Biochemist: The target is a bacterial addiction module antidote protein of the HigA family.

Target sequence: MARKSEYPVTRNPKVAPTHPGEILREDVLPALGLSVQETARALRVSRQTLHRILAGTMGVSPEMAVRLGKFCGNGPGLWLRMQGVHDLWHAEQRMRDEVKHIPTRAA

Starting nanobody sequence: EVQLVESGGGLVQPGGSLTLSCAASGFTISGNSLAWYRQAPGKKRELVAYIFIIGIKFYMKSVKGRFTISRDNAKNSVYLQMNSLRAEDTAVYYCAADEYYGTFDYWGQGTLVTVSS

Co-folded model of the target and the binder:
């Protein structure tokens, strides 16, 4: 018996937003030909910190966004926006039930 | 004054192609990273493609392999080549110059892409 689950039946489920570390891992570092060690040195962070960002297990803080913005030449804005969108989407998933208990004061 | 003017949108069949253009005036794109965003009816605006000053590009997963961002600094223009279009690509497409603190003070008016049979 094929039991219908609540969310697989949606025709257009939202795709999880890309973590900014994925952009570094998949696009930026390969294009620059840099190792994690070289990149961590240039960013003036530990290799462990950079590995966690590249893996998507650590977020890009505002300080890290400044470092990346200088390193990549595009300023901190992209990095903060991508991280914010990523974190917001995940928080909304975790809080689906909790949000039902928060009133909208406009009504 | 700073302006971004998108063009090239239209009605296209699934599987078809379009090239979007964005002409910038009032500033020189050569010093900026540039992006295309899109907004479907009732949905939040989303990043589609991004090009760094140094020429590195990246794409959201939904369009990777189908869309290509490019720039022509001599024409002060940025482009989005869209191939293998799908119904879910229907949206108003906006180009934007990357702002230092991530605010979006400057957008074009957008160009509508409709993908339907």
């Amino acid at each position: 018996m094929a039991r219908k689950s609540e969310y697989p039946v949606t025709r257009n489920p939202k795709v999880a937003p890309t973590h900014p570390g994925e952009i570094l891992r998949e696009d930026v570092l390969p294009a620059l030909g840099l190792s994690v060690q070289e990149t961590a040195r240039a960013l003036r962070v530990s290799r462990q910190t950079l590995h966690r960002i590249l893996a998507g297990t650590m977020g890009v803080s505002p300080e890290m966004a400044v470092r990346l913005g200088k390193f990549c030449g595009n300023g901190p804005g992209l990095w903060l926006r991508m991280q914010g969108v990523h974190d917001l989407w995940h928080a909304e998933q975790r809080m689906r039930d909790e949000v039902k208990h928060i009133p909208t004061r406009a009504a | 004054e700073v302006q971004l003017v998108e063009s090239g949108g239209g009605l296209v069949q699934p599987g078809g192609s379009l090239t979007l253009s964005c002409a910038a005036s009032g500033f020189t794109i050569s010093g900026n990273s540039l992006a295309w965003y899109r907004q479907a009816p009732g949905k939040k605006r989303e990043l589609v493609a991004y090009i760094f000053i140094i020429g590195i590009k990246f794409y959201m997963k939904s369009v990777k392999g189908r869309f290509t961002i490019s720039r022509d600094n001599a024409k002060n223009s940025v482009y989005l080549q869209m191939n293998s279009l799908r119904a879910e690509d229907t949206a108003v497409y906006y180009c934007a110059a990357d702002e230092y603190y991530g605010t979006f003070d400057y957008w074009g008016q957008g160009t509508l892409v409709t993908v339907s049979s």

Structural biologist: All the structures and binding effects here come from computation, not measurement.

Biochemist: Binder Y50, in CDR2, hydrogen-bonds to target N74 and rests against L78. Assume Y50V is introduced. Is binding predicted to drop?

Structural biologist: Yes, it is predicted to drop sharply, and the binder cannot be placed reliably. Valine probably falls short because it has neither the ring's reach nor its hydroxyl. The starting design remains the incumbent, our best so far.

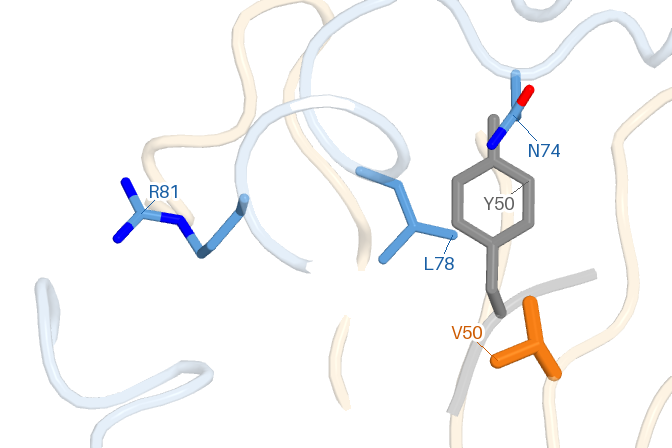
Y50V near target N74, L78 and R81, with the old side chain gray, the new one orange and target residues blue. The close-ups each come from a single predicted structure, whose polar contacts are dashed; the text goes by what most predictions agree on, which may be fewer bonds.

Biochemist: Binder I54, also in CDR2, grazes target L32 and C72. If we make I54N, do we lose affinity?

Structural biologist: No, we gain predicted affinity, and I54N joins the incumbent. Asparagine only brushes target L32. A polar group may suit this marginal position better, though no new contact explains the gain.

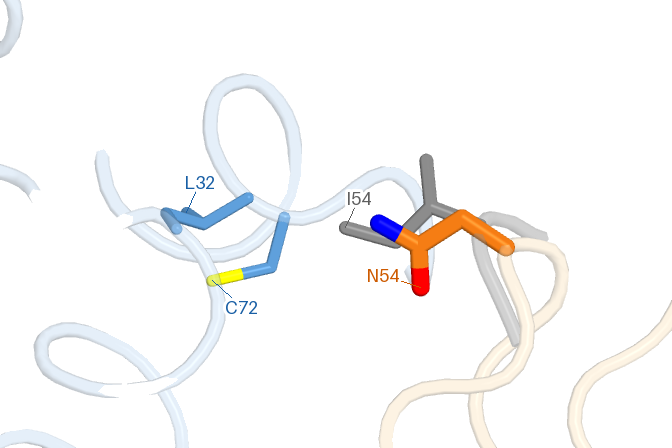
I54N beside target L32 and C72.

Biochemist: Binder S33 in CDR1 skims target N74, F58 in CDR2 lies against target I23, D27, L78 and M82, and G102 in CDR3 makes a backbone hydrogen bond to target R81. Is S33T/F58H/G102R expected to keep, gain or lose binding?

Structural biologist: It is likely to lose a great deal, with no dependable bound arrangement, so the incumbent stays. Histidine may be too polar for that largely hydrophobic patch, and arginine may repel target R81, but the effects cannot be separated.

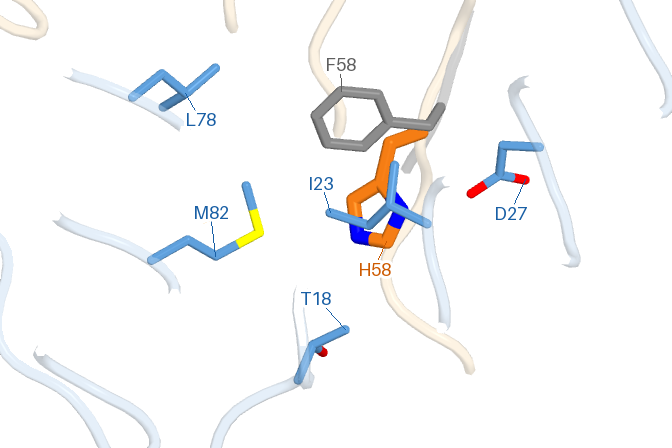
F58H among target T18, I23, D27, L78 and M82.

Biochemist: Take binder F58 alone, on that same patch. Where does F58Y stand relative to the incumbent?

Structural biologist: Behind it in predicted binding, so phenylalanine stays. Tyrosine keeps target I23 and M82 but gives up D27 and L78, although binder F52 picks up target I23 and L78. The added hydroxyl probably fits poorly there.

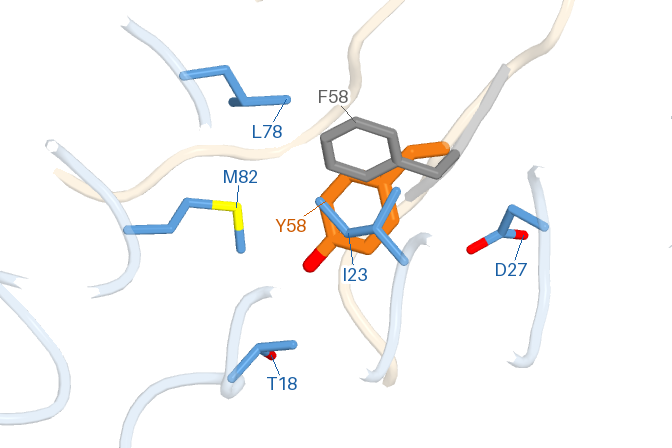
F58Y among target T18, I23, D27, L78 and M82.

Biochemist: With I54N in place, binder Y50 still bonds to target N74 and leans on L78. What's Y50V likely to do to binding in this background?

Structural biologist: Likely diminish it greatly, so it is not adopted. Again no convincing complex emerges, suggesting that I54N cannot make up for the tyrosine's contacts.

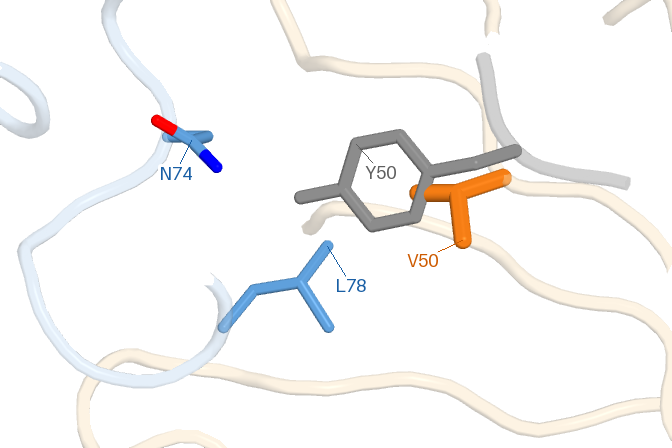
Y50V beside target N74 and L78.

Biochemist: Binder I56, in CDR2, sits against target V28, A31 and L32. Suppose we introduce I56W. Is binding predicted to drop?

Structural biologist: Yes, a steep drop is predicted, and isoleucine stays. Tryptophan keeps target V28 and L32 and trades A31 for C72, while binder F52 loses target V28. The bulky ring may crowd its neighbour, so hydrophobicity alone seems insufficient.

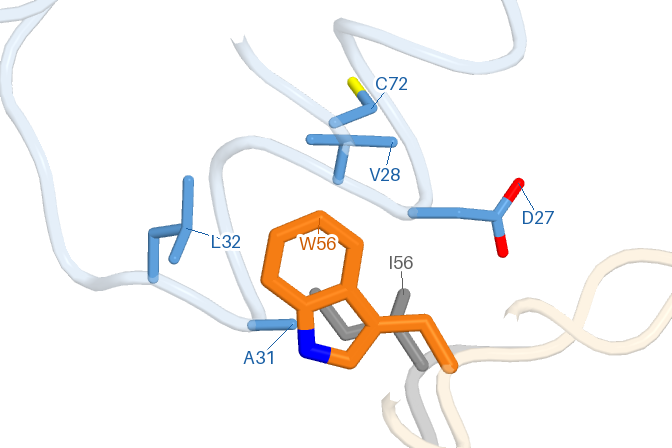
I56W with target D27, V28, A31, L32 and C72.

Biochemist: Binder Y100, in CDR3, covers target G75 and P76 and makes a backbone-to-backbone hydrogen bond with G77. If we make Y100A, do we lose affinity?

Structural biologist: No, modelled affinity rises, and Y100A is carried forward. Alanine only skims the target from G73 to P76, while binder framework residue K44 gains contact with target V9. The local contacts do not explain the gain; perhaps removing the ring lets the binder settle more comfortably.

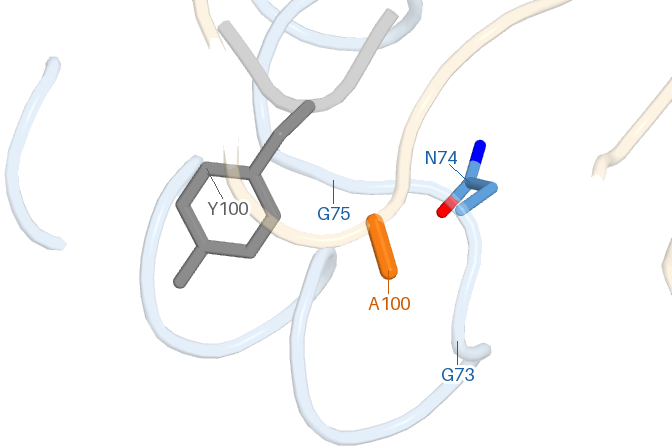
Y100A near target G73, N74 and G75, with the old binder laid onto the new pose.

Biochemist: Binder T28, in CDR1, has no consistent contact with the target. Should we expect T28S to keep, gain or lose binding?

Structural biologist: It is likely to keep it, leaving the incumbent unchanged. Serine finds no lasting partner either, so the missing methyl probably matters little. Binder F104 loses contact with target K4 at no evident cost.

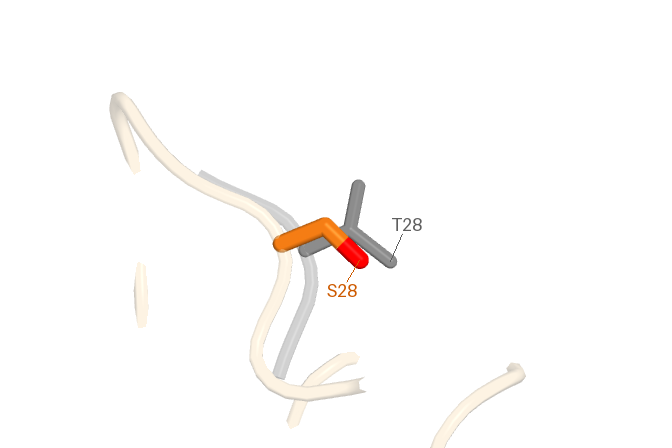
T28S, with no target residue close enough to draw.

Biochemist: Its neighbour I29 also lacks a stable target contact. Where does the I29V variant stand against the incumbent?

Structural biologist: About level in predicted binding, and it is not taken up. Valine does not engage the target either, which probably explains the indifference.

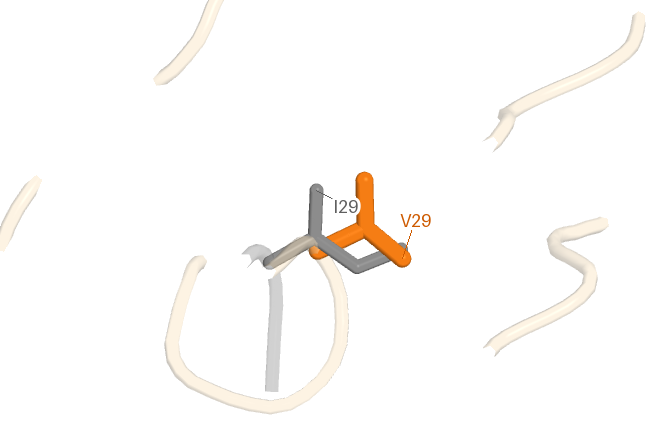
I29V, with no target residue within drawing range.

Biochemist: Binder S33 now rests on target N74, binder F58 meets target I23, D27 and L78, and binder E99 in CDR3 grazes target N74 and G75. What's S33L/F58M/E99N likely to do to binding?

Structural biologist: Likely weaken it severely, so the incumbent holds. There is no trustworthy placement from which to read contacts. Leucine might crowd target N74, or flexible methionine might replace a flat ring poorly, but no single edit can be blamed.

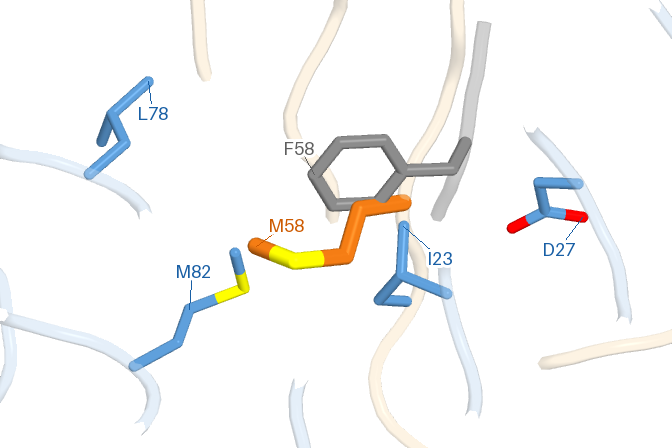
F58M among target I23, D27, L78 and M82.

Biochemist: Binder F52, in CDR2, nestles among target V28, C72, N74 and W79. Assume it becomes isoleucine, F52I. Is binding predicted to fall?

Structural biologist: Yes, it is predicted to fall a long way, and F52 stays. Isoleucine retains only target C72 and N74. The binder shifts, losing the hydrogen bond from its Y37 to target R81 and the contact of its F104 with target K4. The ring probably spans a hollow that a smaller, branched side chain cannot fill.

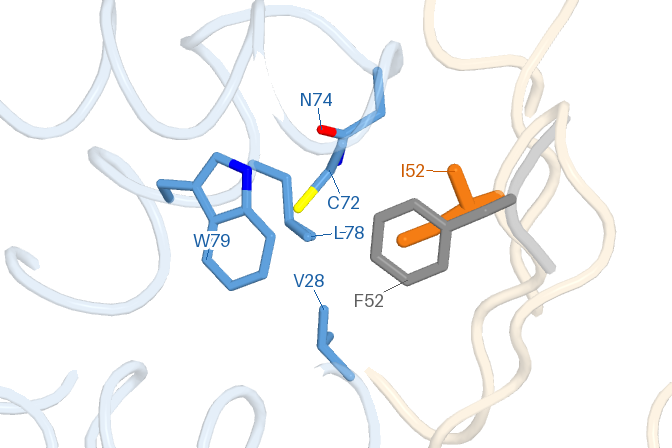
F52I with target V28, C72, N74, L78 and W79.

Biochemist: Binder T28 and T103 have no regular target partners, while D105, in CDR3 with T103, forms a salt bridge to target R81. If we make T28S/T103N/D105T, do we lose affinity?

Structural biologist: No, computed affinity improves, and all three edits enter the incumbent. Binder S28 stays unengaged, N103 meets target P76, and T105 hydrogen-bonds to target R81. The binder repositions, giving up its K44 contact with target V9, its K64 salt bridge to target D27 and its F104 contact with target K4. Since T28S alone is neutral, the CDR3 pair is the likelier cause, but neither is isolated.

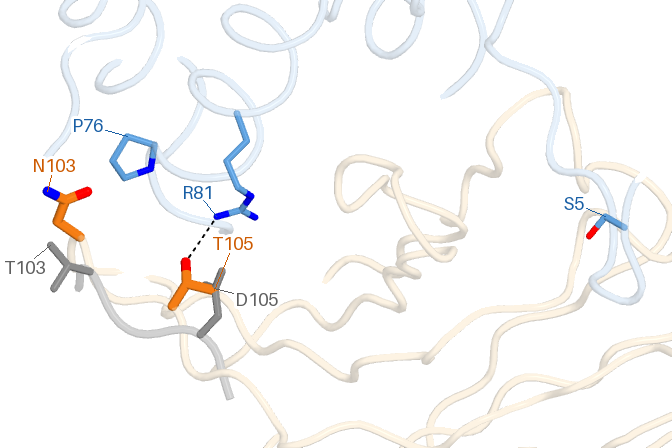
D105T and T103N with target S5, P76 and R81.

Biochemist: In this incumbent, binder F58 lies across target I23, D27, L78 and M82. Is F58W expected to keep, gain or lose binding?

Structural biologist: It is likely to lose binding, so it is set aside. Tryptophan contacts target T18 and I23, leaving the rest of the patch. Binder F52 gains target I23 and binder I56 gains target V28, without making up the difference. As with tyrosine, a side chain larger than phenylalanine seems to sit less well.

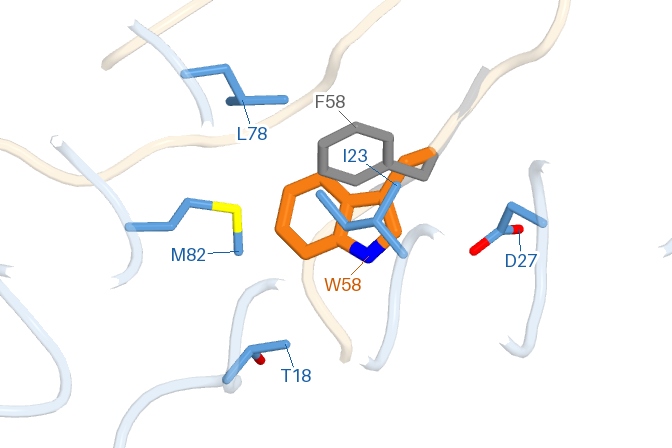
F58W among target T18, I23, D27, L78 and M82.

Biochemist: Binder Y50 now presses against target N74 and L78, still hydrogen-bonding to the former. Where does Y50A stand relative to the incumbent?

Structural biologist: Far behind in predicted binding, so tyrosine stays. Alanine scarcely reaches target L78. The binder moves, and its F52 loses target V28, though its K64 regains the salt bridge to target D27. Like valine, alanine presumably cannot supply the reach or the hydrogen bond.

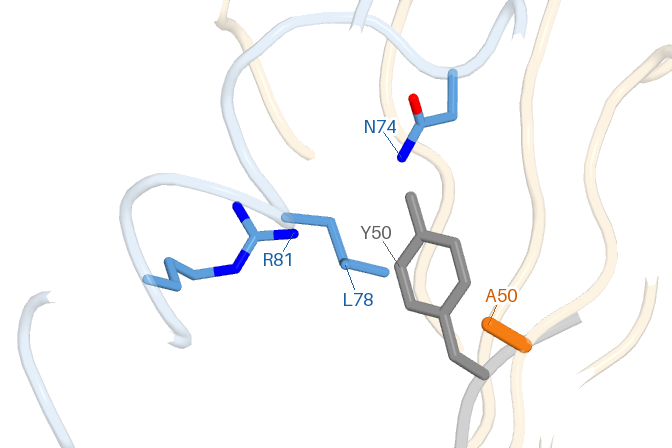
Y50A near target N74, L78 and R81.

Biochemist: Binder I29 has no persistent contact, I53 in CDR2 brushes target G73, and binder G102 skims target G75 and P76. What's I29V/I53S/G102T likely to do to binding?

Structural biologist: Likely very little, and the incumbent stands. None of the new residues holds a target contact, suggesting that those glancing touches are dispensable.

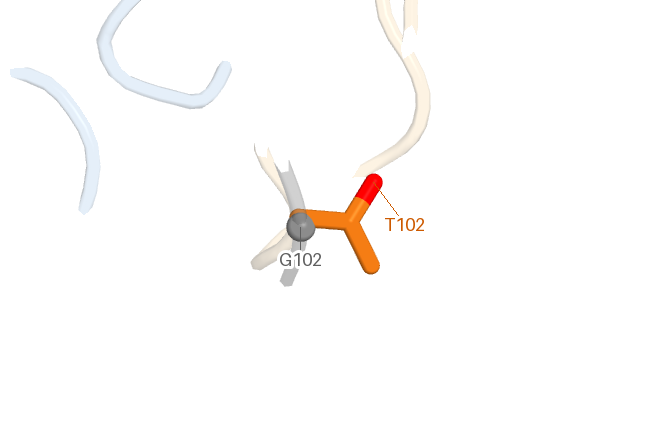
G102T, with no target residue near enough to show.

Biochemist: Binder S33 touches target N74, binder F52 meets target V28, C72, N74 and W79, and binder F58 covers target I23, D27, L78 and M82. Assume S33G/F52Y/F58L is introduced. Is binding predicted to drop?

Structural biologist: Yes, the predicted drop is large, with no credible docked structure, and the edits are discarded. Altering both rings may disrupt the hydrophobic centre, and glycine may loosen CDR1, but their shares are unknown.

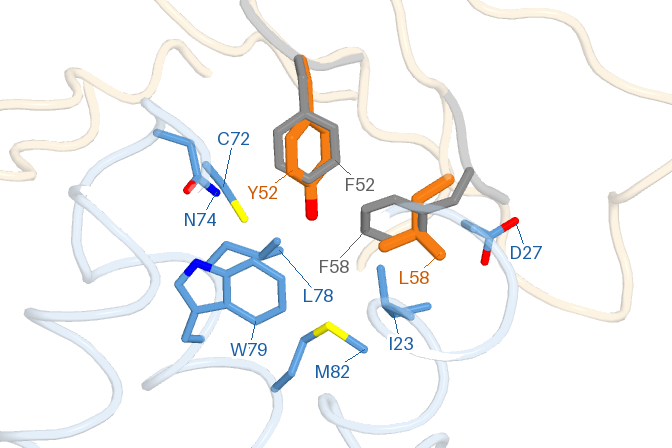
F52Y and F58L with target I23, D27, C72, N74, L78, W79 and M82, the variant laid onto the earlier design's pose.

Biochemist: Binder A100 lightly touches target G69, G73, N74 and G75. If we make A100P, do we lose affinity?

Structural biologist: No, predicted affinity is about the same, and alanine stays. Proline grazes target G73, N74 and G75. Together with Y100A, this suggests that a compact residue is enough beside this target loop.

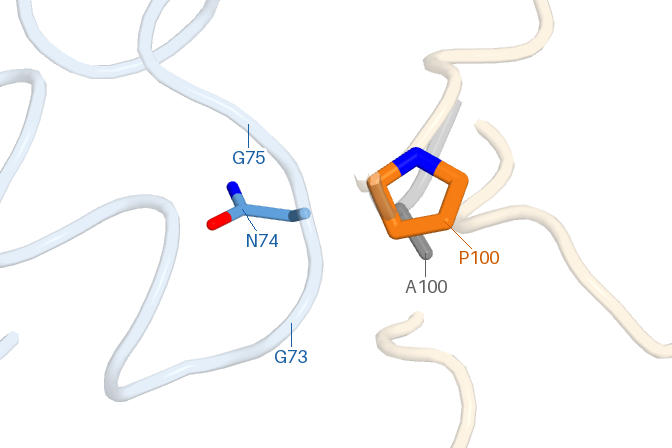
A100P beside target G73, N74 and G75.

Biochemist: Binder E99 makes only glancing contact with target N74 and G75. Should E99N keep, gain or lose binding?

Structural biologist: It is likely to keep it, so the incumbent is unchanged. Asparagine brushes the same residues, although binder S33 loses its contact with target N74. The glutamate's charge appears unimportant.

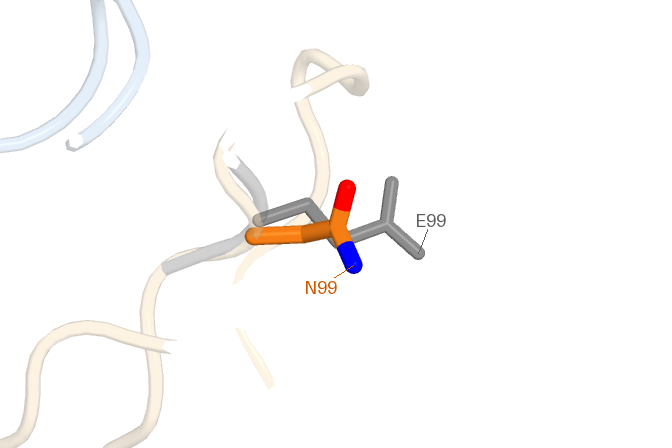
E99N, with no target residue close enough to appear.

Biochemist: Which design comes out best overall?

Structural biologist: The one carrying T28S/I54N/Y100A/T103N/D105T. It is predicted to bind far better than the start, with a confidently modelled interface.

Final sequence: EVQLVESGGGLVQPGGSLTLSCAASGFSISGNSLAWYRQAPGKKRELVAYIFINGIKFYMKSVKGRFTISRDNAKNSVYLQMNSLRAEDTAVYYCAADEAYGNFTYWGQGTLVTVSS

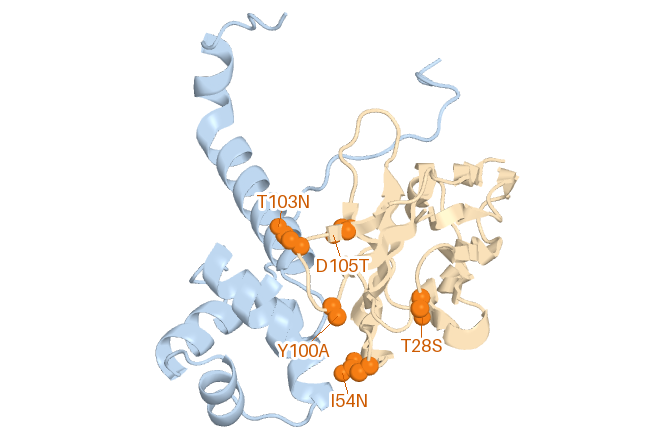
The whole final complex, with the target pale blue, the binder pale orange and side chains that differ from the start as orange spheres.

Biochemist: What does this target want from a binder?

Structural biologist: The predictions favor a closely fitted CDR2 core. That means tyrosine at binder position 50, hydrogen-bonding to target N74 and lying against L78; phenylalanine at 52, among target V28, C72, N74 and W79; isoleucine at 56, against target A31 and L32; and phenylalanine at 58, across target I23, D27, L78 and M82.

Around that core they favor polar partners. Target R81 takes a salt bridge from binder D98 and hydrogen bonds from binder Y37 and T105, while binder K44 and K61 pair with target E92 and E22, respectively. Binder S33, Y101 and N103 rest against target N74, K70 and P76 in turn. No variant isolates the worth of these surrounding residues. Asparagine is preferred to isoleucine at binder position 54, and a compact residue to tyrosine at 100, while 28, 29, 53, 99 and 102 tolerate the edits tried.

The predictions argue against shrinking binder Y50 or F52, enlarging I56 or F58, and changing S33 and F58 together.